Designing a nanobody against a bacterial mobile element protein

The site on this bacterial mobile element protein posed a mixed chemical problem. An extended loop offered hydrophobic side chains and exposed backbone, while the helices beside it carried both acidic and basic residues. A binder had to cover the greasy parts without stranding polar groups against them.

Target sequence: MKTPLFVRPLTDADHDALTSGLRSSDAFTLRRCQIVLASSRGEHASAIARQLGCSEQGVRNAIAAFNRAGTAALARRSSRPATPASYRSSPPPCGNVRDAA

Starting nanobody: QVQLQESGGGLVQAGGSLRLSCAASGSTFSIDSAGWYRQAPGKEREFVATIYRRGNTIYADSVKGRFTISRDNAKNTVYLQMNSLKPEDTAVYYCAVAPRYYSSNRPGYQYWGQGTQVTVSS

Structure prediction before any mutation:
């Protein structure tokens, strides 16, 4: 059985943090806030991906990360610019990071 | 430990009405926000409605005007009033809730019910 593809119901605190994150200068945070808010309005991951111009899997990963970690998933984890010369994974997804998952 | 008890599903003729209930029980648990989702055979689970602690609501386009989500905070219960039911509303309906606070620092946790079957016949 497949897991749900929607963000869990947002708390008031979640909504406030997400709305604030729409003003973030960090593209990772901005994109994840966009994804989570759109999912909270009932948009499917494929539609969100199309609107934002990123991969559907990246959208699903962002939703899953938020469902697991809450607002902690809105911030880029760990180190800064330890950006490898080439990613081992595909092109940049919708705000995915190599988080533990 | 928190448990969600869904009720109110069943068989109804097209044009009829049903009211689903989702009661949350547990020690000091209270609902901050809640939603209803549904899954028809062979289809992906889809969003139906959400209600926030402040009382604002969001509905999927396919149910807007026919379904109403509401809550009773004293009973820790969320309701879905479904009017003007159509055969395409046939699905298992799931309740999902977010708690008001996360004691023990369990980030991002959400609770889902087991689902209740709604069948709309013509």
């Amino acid at each position: 059985m497949k897991t749900p593809l929607f963000v869990r119901p947002l708390t008031d605190a979640d909504h406030d943090a997400l709305t604030s994150g729409l003003r973030s200068s960090d593209a990772f945070t901005l994109r994840r806030c966009q994804i989570v808010l759109a999912s909270s309005r009932g948009e499917h991951a494929s539609a969100i991906a199309r609107q934002l111009g990123c991969s559907e899997q990246g959208v699903r990963n962002a939703i899953a990360a938020f469902n697991r970690a809450g607002t902690a998933a809105l911030a880029r984890r760990s180190s800064r610019p330890a950006t490898p010369a080439s990613y081992r994974s595909s092109p940049p997804p919708c705000g995915n990071v190599r988080d533990a998952a | 430990q928190v448990q969600l008890q869904e009720s109110g599903g069943g068989l109804v003729q097209a044009g009829g009405s049903l009211r689903l209930s989702c009661a949350a029980s547990g020690s000091t648990f209270s609902i901050d926000s809640a939603g209803w989702y549904r899954q028809a055979p062979g289809k992906e689970r889809e969003f139906v409605a959400t209600i926030y602690r402040r009382g604002n609501t969001i509905y999927a386009d396919s149910v807007k005007g026919r379904f109403t989500i509401s809550r009773d905070n004293a009973k820790n219960t969320v309701y879905l009033q479904m009017n003007s039911l159509k055969p395409e509303d046939t699905a298992v309906y799931y309740c999902a809730v977010a708690p008001r606070y996360y004691s023990s620092n369990r980030p991002g946790y959400q609770y889902w019910g087991q689902g209740t079957q709604v069948t709309v016949s013509s």

Structures and binding outcomes alike were computed, and none was measured. Numbering is sequential along each chain and does not follow an antibody scheme.

In the starting model, the nanobody's framework residues Y37 and F47 lay against target F6, and its CDR3 met target R8 and P9. CDR1 and CDR2 reached target L10 through D12, with binder R54 forming salt bridges to target D12 and D16. Each variant was made from the best design so far, the parent, and its substitutions were kept only if it came out ahead.

D32E on the binder put predicted binding below the parent's. In CDR1, D32 had rested against target T11 and hydrogen bonded to the backbone of target D12, despite their like charges. The variant had no reliable docked structure. Glutamate keeps the charge but reaches farther, which may have spoiled the fit.

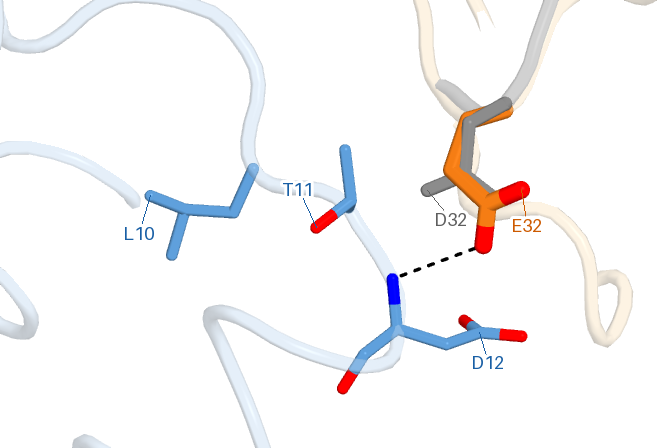
D32E near target L10, T11 and D12, with the old side chain in gray, the new one in orange and target residues in blue. Throughout, dashed lines are the polar contacts of just the one model drawn; the text counts only contacts that most of the models share.

For A98N+G108S+Q110W, all in CDR3, predicted binding worsened. Binder A98 had sat against target P9 and binder Q110 against target R8, while G108 only grazed the target. No dependable complex emerged. A polar amide beside the proline ring or a bulky indole beside the arginine could have been responsible, but the substitutions were not tested separately.

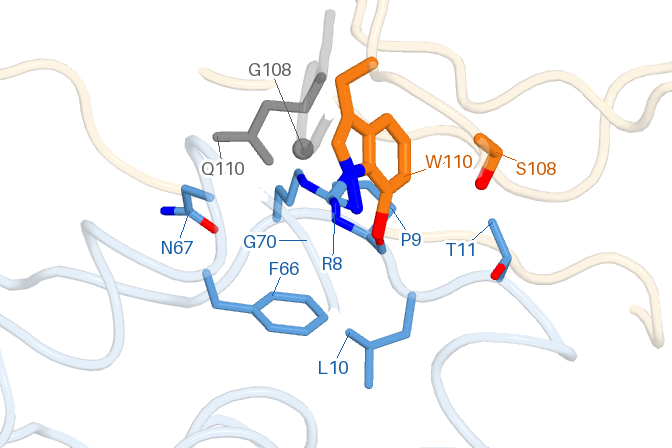
Q110W and G108S with target R8 through T11, F66, N67 and G70.

Versus the parent, Y52T+A98V+G108F was predicted to be a much stronger binder. In CDR2, Y52 had leaned on target L10, whereas T52 touched target D12 and hydrogen bonded to it. In CDR3, V98 covered target R8 as well as P9, and F108 lay against that same arginine. Binder S33 and T50 also gained contact with target P9, with S33 hydrogen bonding to its backbone.

The chemistry made sense as a set, with a hydroxyl for the carboxylate and more nonpolar surface for the proline and the arginine's long side chain. No single substitution could take the credit, and all three went into the new parent.

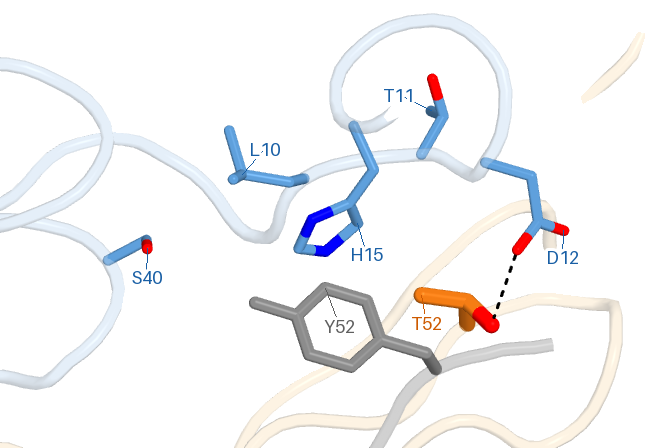
Y52T with target L10, T11, D12, H15 and S40.

Under G35N, predicted affinity went down sharply. This CDR1 glycine had only just reached target P9, and the asparagine variant could not be placed with confidence. Glycine's small contribution to the contacts may have hidden its real job, leaving room for the proline.

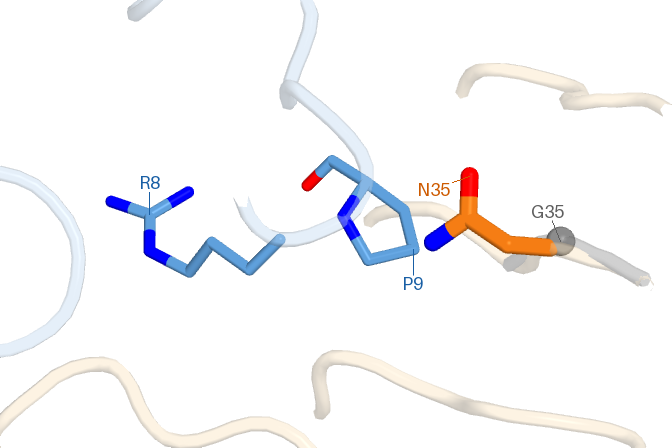
G35N laid onto the parent's pose, with target R8 and P9.

With T50F+R54Q+V98Y introduced, computed affinity fell steeply. Binder T50 in CDR2 and V98 in CDR3 had both touched target P9, and R54 in CDR2 had paired with target D12 and D16. The model found no convincing binding mode. Two aromatic rings may have crowded the proline, while glutamine removed the charge that suited the aspartates.

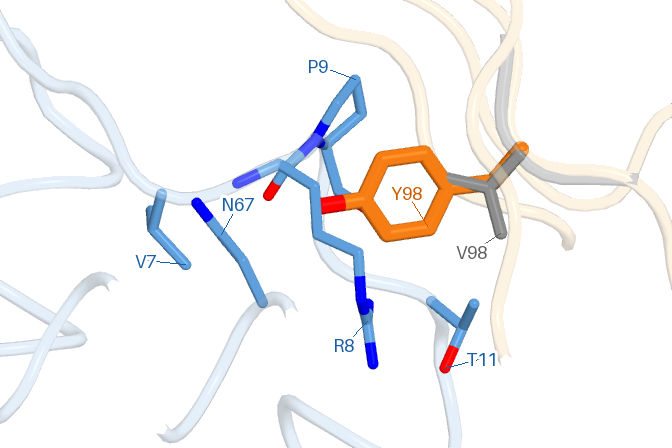
V98Y laid onto the parent's pose, with target V7, R8, P9, T11 and N67.

N105P on the binder took predicted binding above the parent's, and it was carried forward. Neither residue at this CDR3 position made steady contact with the target. Elsewhere, binder E44 came against target H44, and binder S33 lost a hydrogen bond to the backbone of target L10. Proline may have stiffened the loop in a useful shape, but the contacts did not explain the gain.

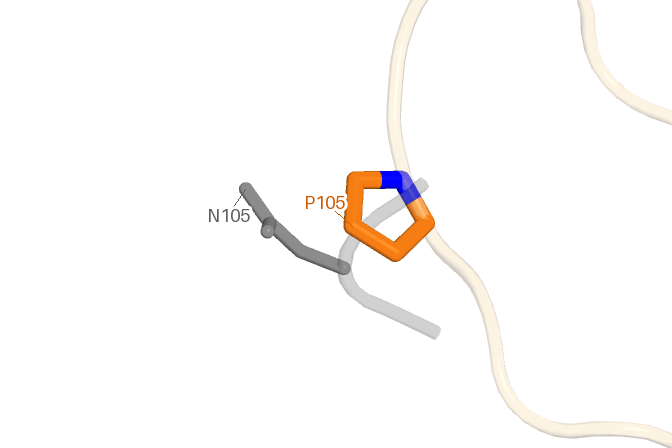
N105P, with no target residue close enough to be drawn.

For D32G+R54S, modelled binding worsened greatly. D32 in CDR1 had touched target T11, and R54 in CDR2 had lain along target D12 with a backbone hydrogen bond between them. The variant did not dock reliably. Shortening both side chains probably stripped away too much contact at this end of the site.

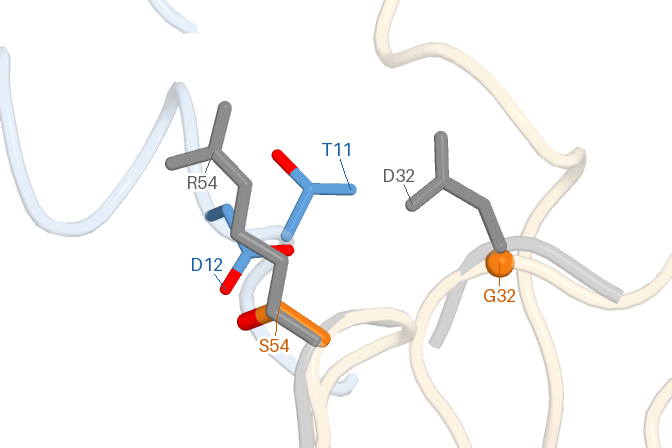
R54S and D32G laid onto the parent's pose, with target T11 and D12.

Versus the parent, which now included P105, a repeat of G35N was predicted to be a far weaker binder. The CDR1 glycine still skimmed target P9, and asparagine again left no trustworthy complex. That supported the idea of limited room beside the proline.

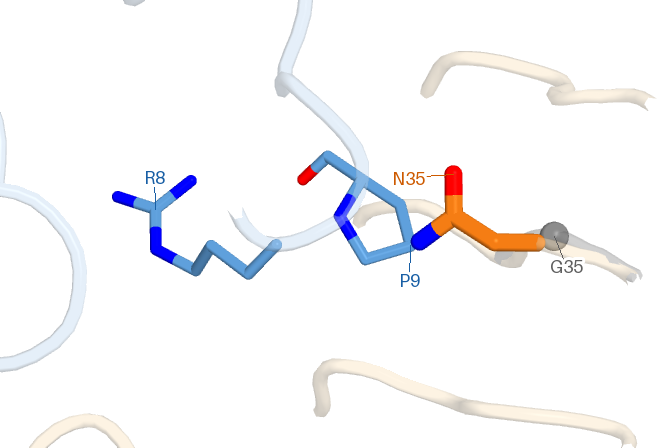
G35N laid onto the pose of the parent containing P105, with target R8 and P9.

Under S33A+R54Y+F108V, expected affinity went down. In CDR1, A33 touched target P9 and T11 but lacked the serine's hydrogen bond to the target backbone. In CDR2, Y54 kept the arginine's contacts with target D12. In CDR3, F108 had both touched target R8 and made a backbone hydrogen bond with it, whereas V108 made no steady contact. Binder E44 also left target H44. The lost hydrogen bonds were plausible causes, though none was isolated.

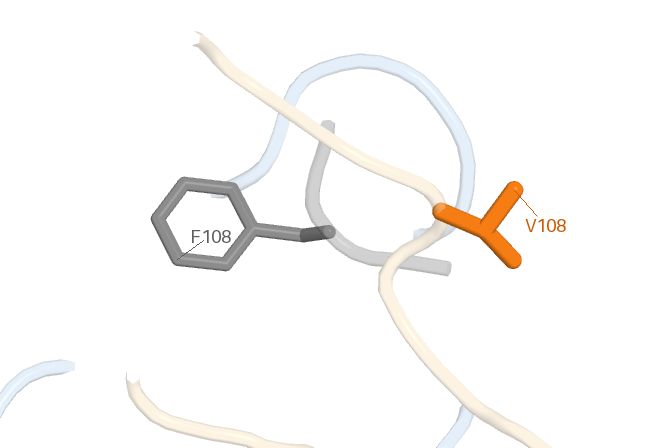
F108V with the parent laid onto the variant's pose and no target residue close enough to be drawn.

With S33D+G35D introduced, predicted affinity fell a long way. Both CDR1 positions faced target P9, S33 hydrogen bonding to its backbone and G35 just within reach. No credible complex was obtained. Carboxylates are costly to bury against a nonpolar ring, and aspartate at 35 probably met the same shortage of space as asparagine.

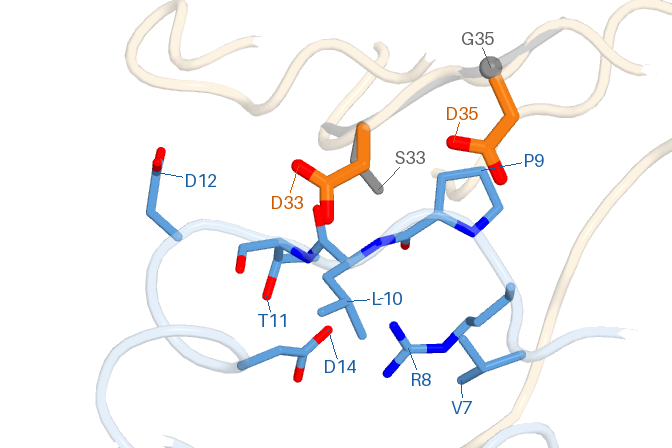
S33D and G35D laid onto the parent's pose, with target V7 through D12 and D14.

R53H+Y109K on the binder lowered predicted binding. In CDR2, H53 gained a backbone hydrogen bond to target D12, which R53 had merely brushed. In CDR3, Y109 had been at the edge of target N67 and R68, and K109 had no lasting contact. Binder F108 lost its backbone hydrogen bond to target R8, and binder E44 its contact with target H44. A lysine near the target's arginines may have been repelled, shifting the loop.

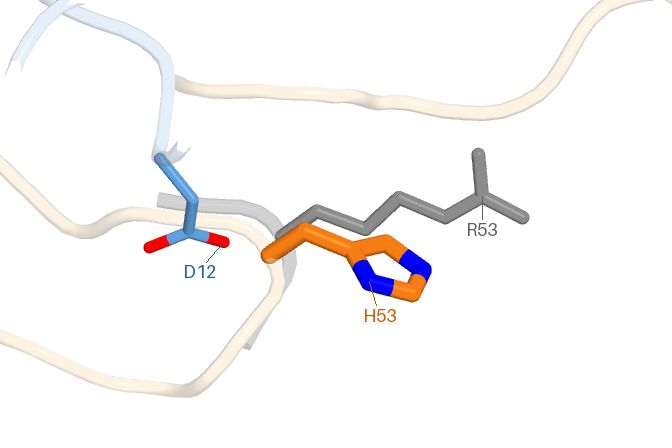
R53H with target D12.

For T52V+F108L+Q110Y, computed binding worsened markedly. Binder V52 touched target T11 and D12 but, with a methyl in place of the hydroxyl, lost the hydrogen bond to D12. Binder L108 only grazed target R8 and lacked the backbone hydrogen bond, while Y110 traded contact with target P9 for N67. Binder S33 regained its bond to the backbone of target L10, which apparently could not offset these losses.

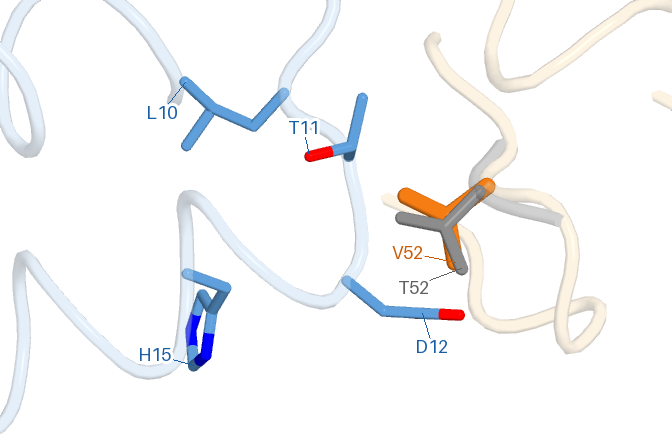
T52V with target L10, T11, D12 and H15.

Versus the parent, T52S+F108M was predicted to be the stronger binder, and both substitutions were kept. Binder S52 retained the hydrogen bond to target D12, and M108 the backbone hydrogen bond to target R8, although each gave up side-chain packing. Slimmer side chains may have let those bonds form with less strain, but the contacts alone did not account for the improvement.

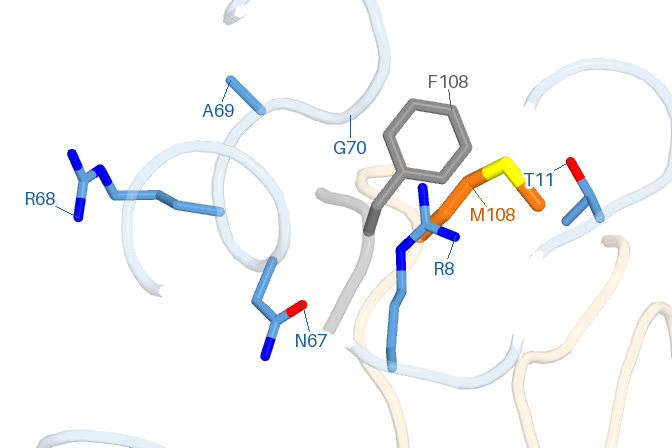
F108M with target R8, T11 and N67 through G70.

Under R54N, modelled affinity went down. Binder N54 kept the packing and backbone hydrogen bond with target D12 and added another hydrogen bond, but the arginine's salt bridge was gone. As this substitution came alone, it suggested that a positive charge suited this acidic patch better than a neutral amide.

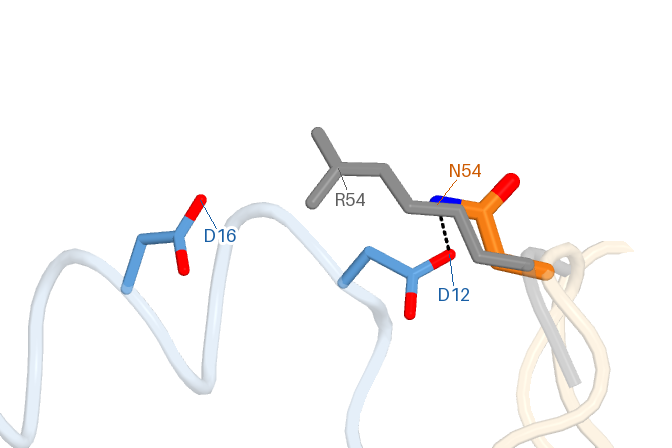
R54N with target D12 and D16.

With S52H introduced, expected affinity dropped sharply. The CDR2 serine had hydrogen bonded to target D12, and the histidine variant gave no reliable structure. The starting design had accommodated tyrosine here, against target L10, so size alone was an incomplete explanation. More likely, the interface had come to depend on a short hydroxyl side chain reaching the aspartate.

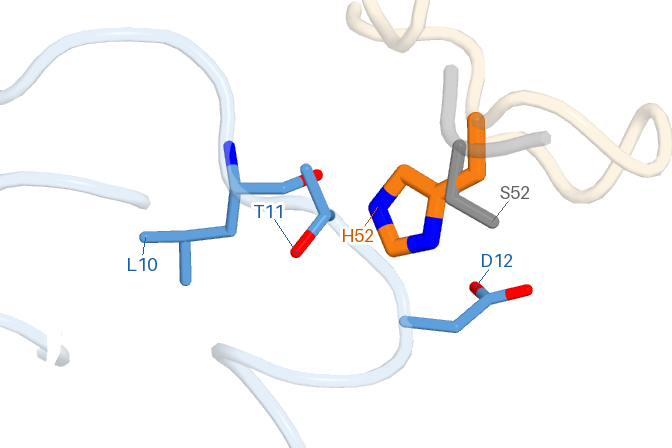
S52H with target L10, T11 and D12.

D32E+S33M+I58H on the binder left predicted binding far below the parent's. In CDR1, D32 had touched target T11 and S33 had hydrogen bonded to the backbone of target P9, while I58 in CDR2 had rested on target R41. The variant could not be docked convincingly. D32E had already been unfavorable alone, and methionine removed a useful hydroxyl, so little could be concluded about position 58.

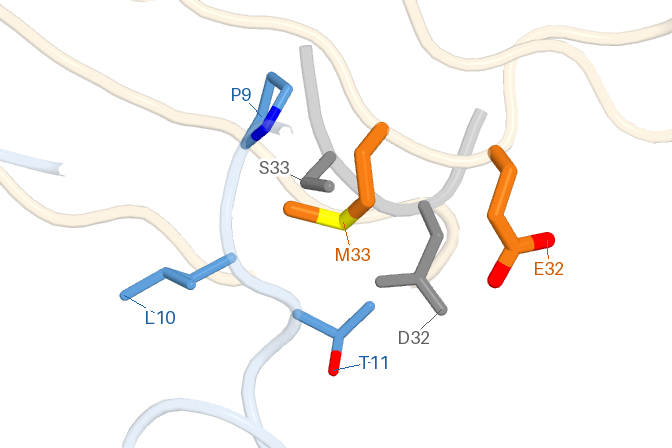
S33M and D32E with target P9, L10 and T11.

The best design overall carried Y52S+A98V+N105P+G108M relative to the start. It was predicted to bind far better than the starting nanobody, with a confidently modelled interface.

Final nanobody: QVQLQESGGGLVQAGGSLRLSCAASGSTFSIDSAGWYRQAPGKEREFVATISRRGNTIYADSVKGRFTISRDNAKNTVYLQMNSLKPEDTAVYYCAVVPRYYSSPRPMYQYWGQGTQVTVSS

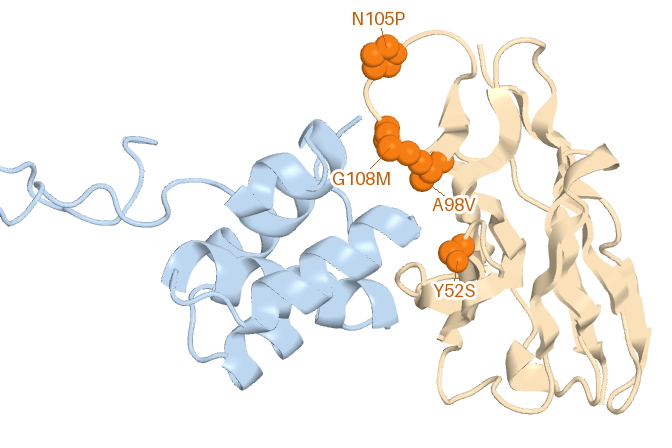
The final complex, with the target in pale blue, the binder in pale orange and the side chains that differ from the start as orange spheres.

The predictions favored a binder that closely followed the target from F6 to D12. Binder Y37 and F47 covered target F6, and F47 and I58 met target R41, though these positions were barely explored. Around target P9, the preference was for compact side chains: serine at binder 33 for the backbone hydrogen bond, glycine at 35, threonine at 50 and valine at 98. Target D12 was best served by a small hydroxyl residue at binder 52 and arginine at 54, with aspartate at 32 against neighboring target T11. Target R8 was held by binder V98, Q110 and a backbone hydrogen bond from position 108, seen with methionine and phenylalanine but not valine or leucine. Proline at binder 105 helped without a steady contact.

The predictions argued against asparagine at binder 35, glutamate at 32, histidine at 52 and giving up the charge at 54. With less certainty, because those substitutions came in groups, they also disfavored aromatic or acidic side chains beside target P9, large rings at binder 110 and lysine at 109.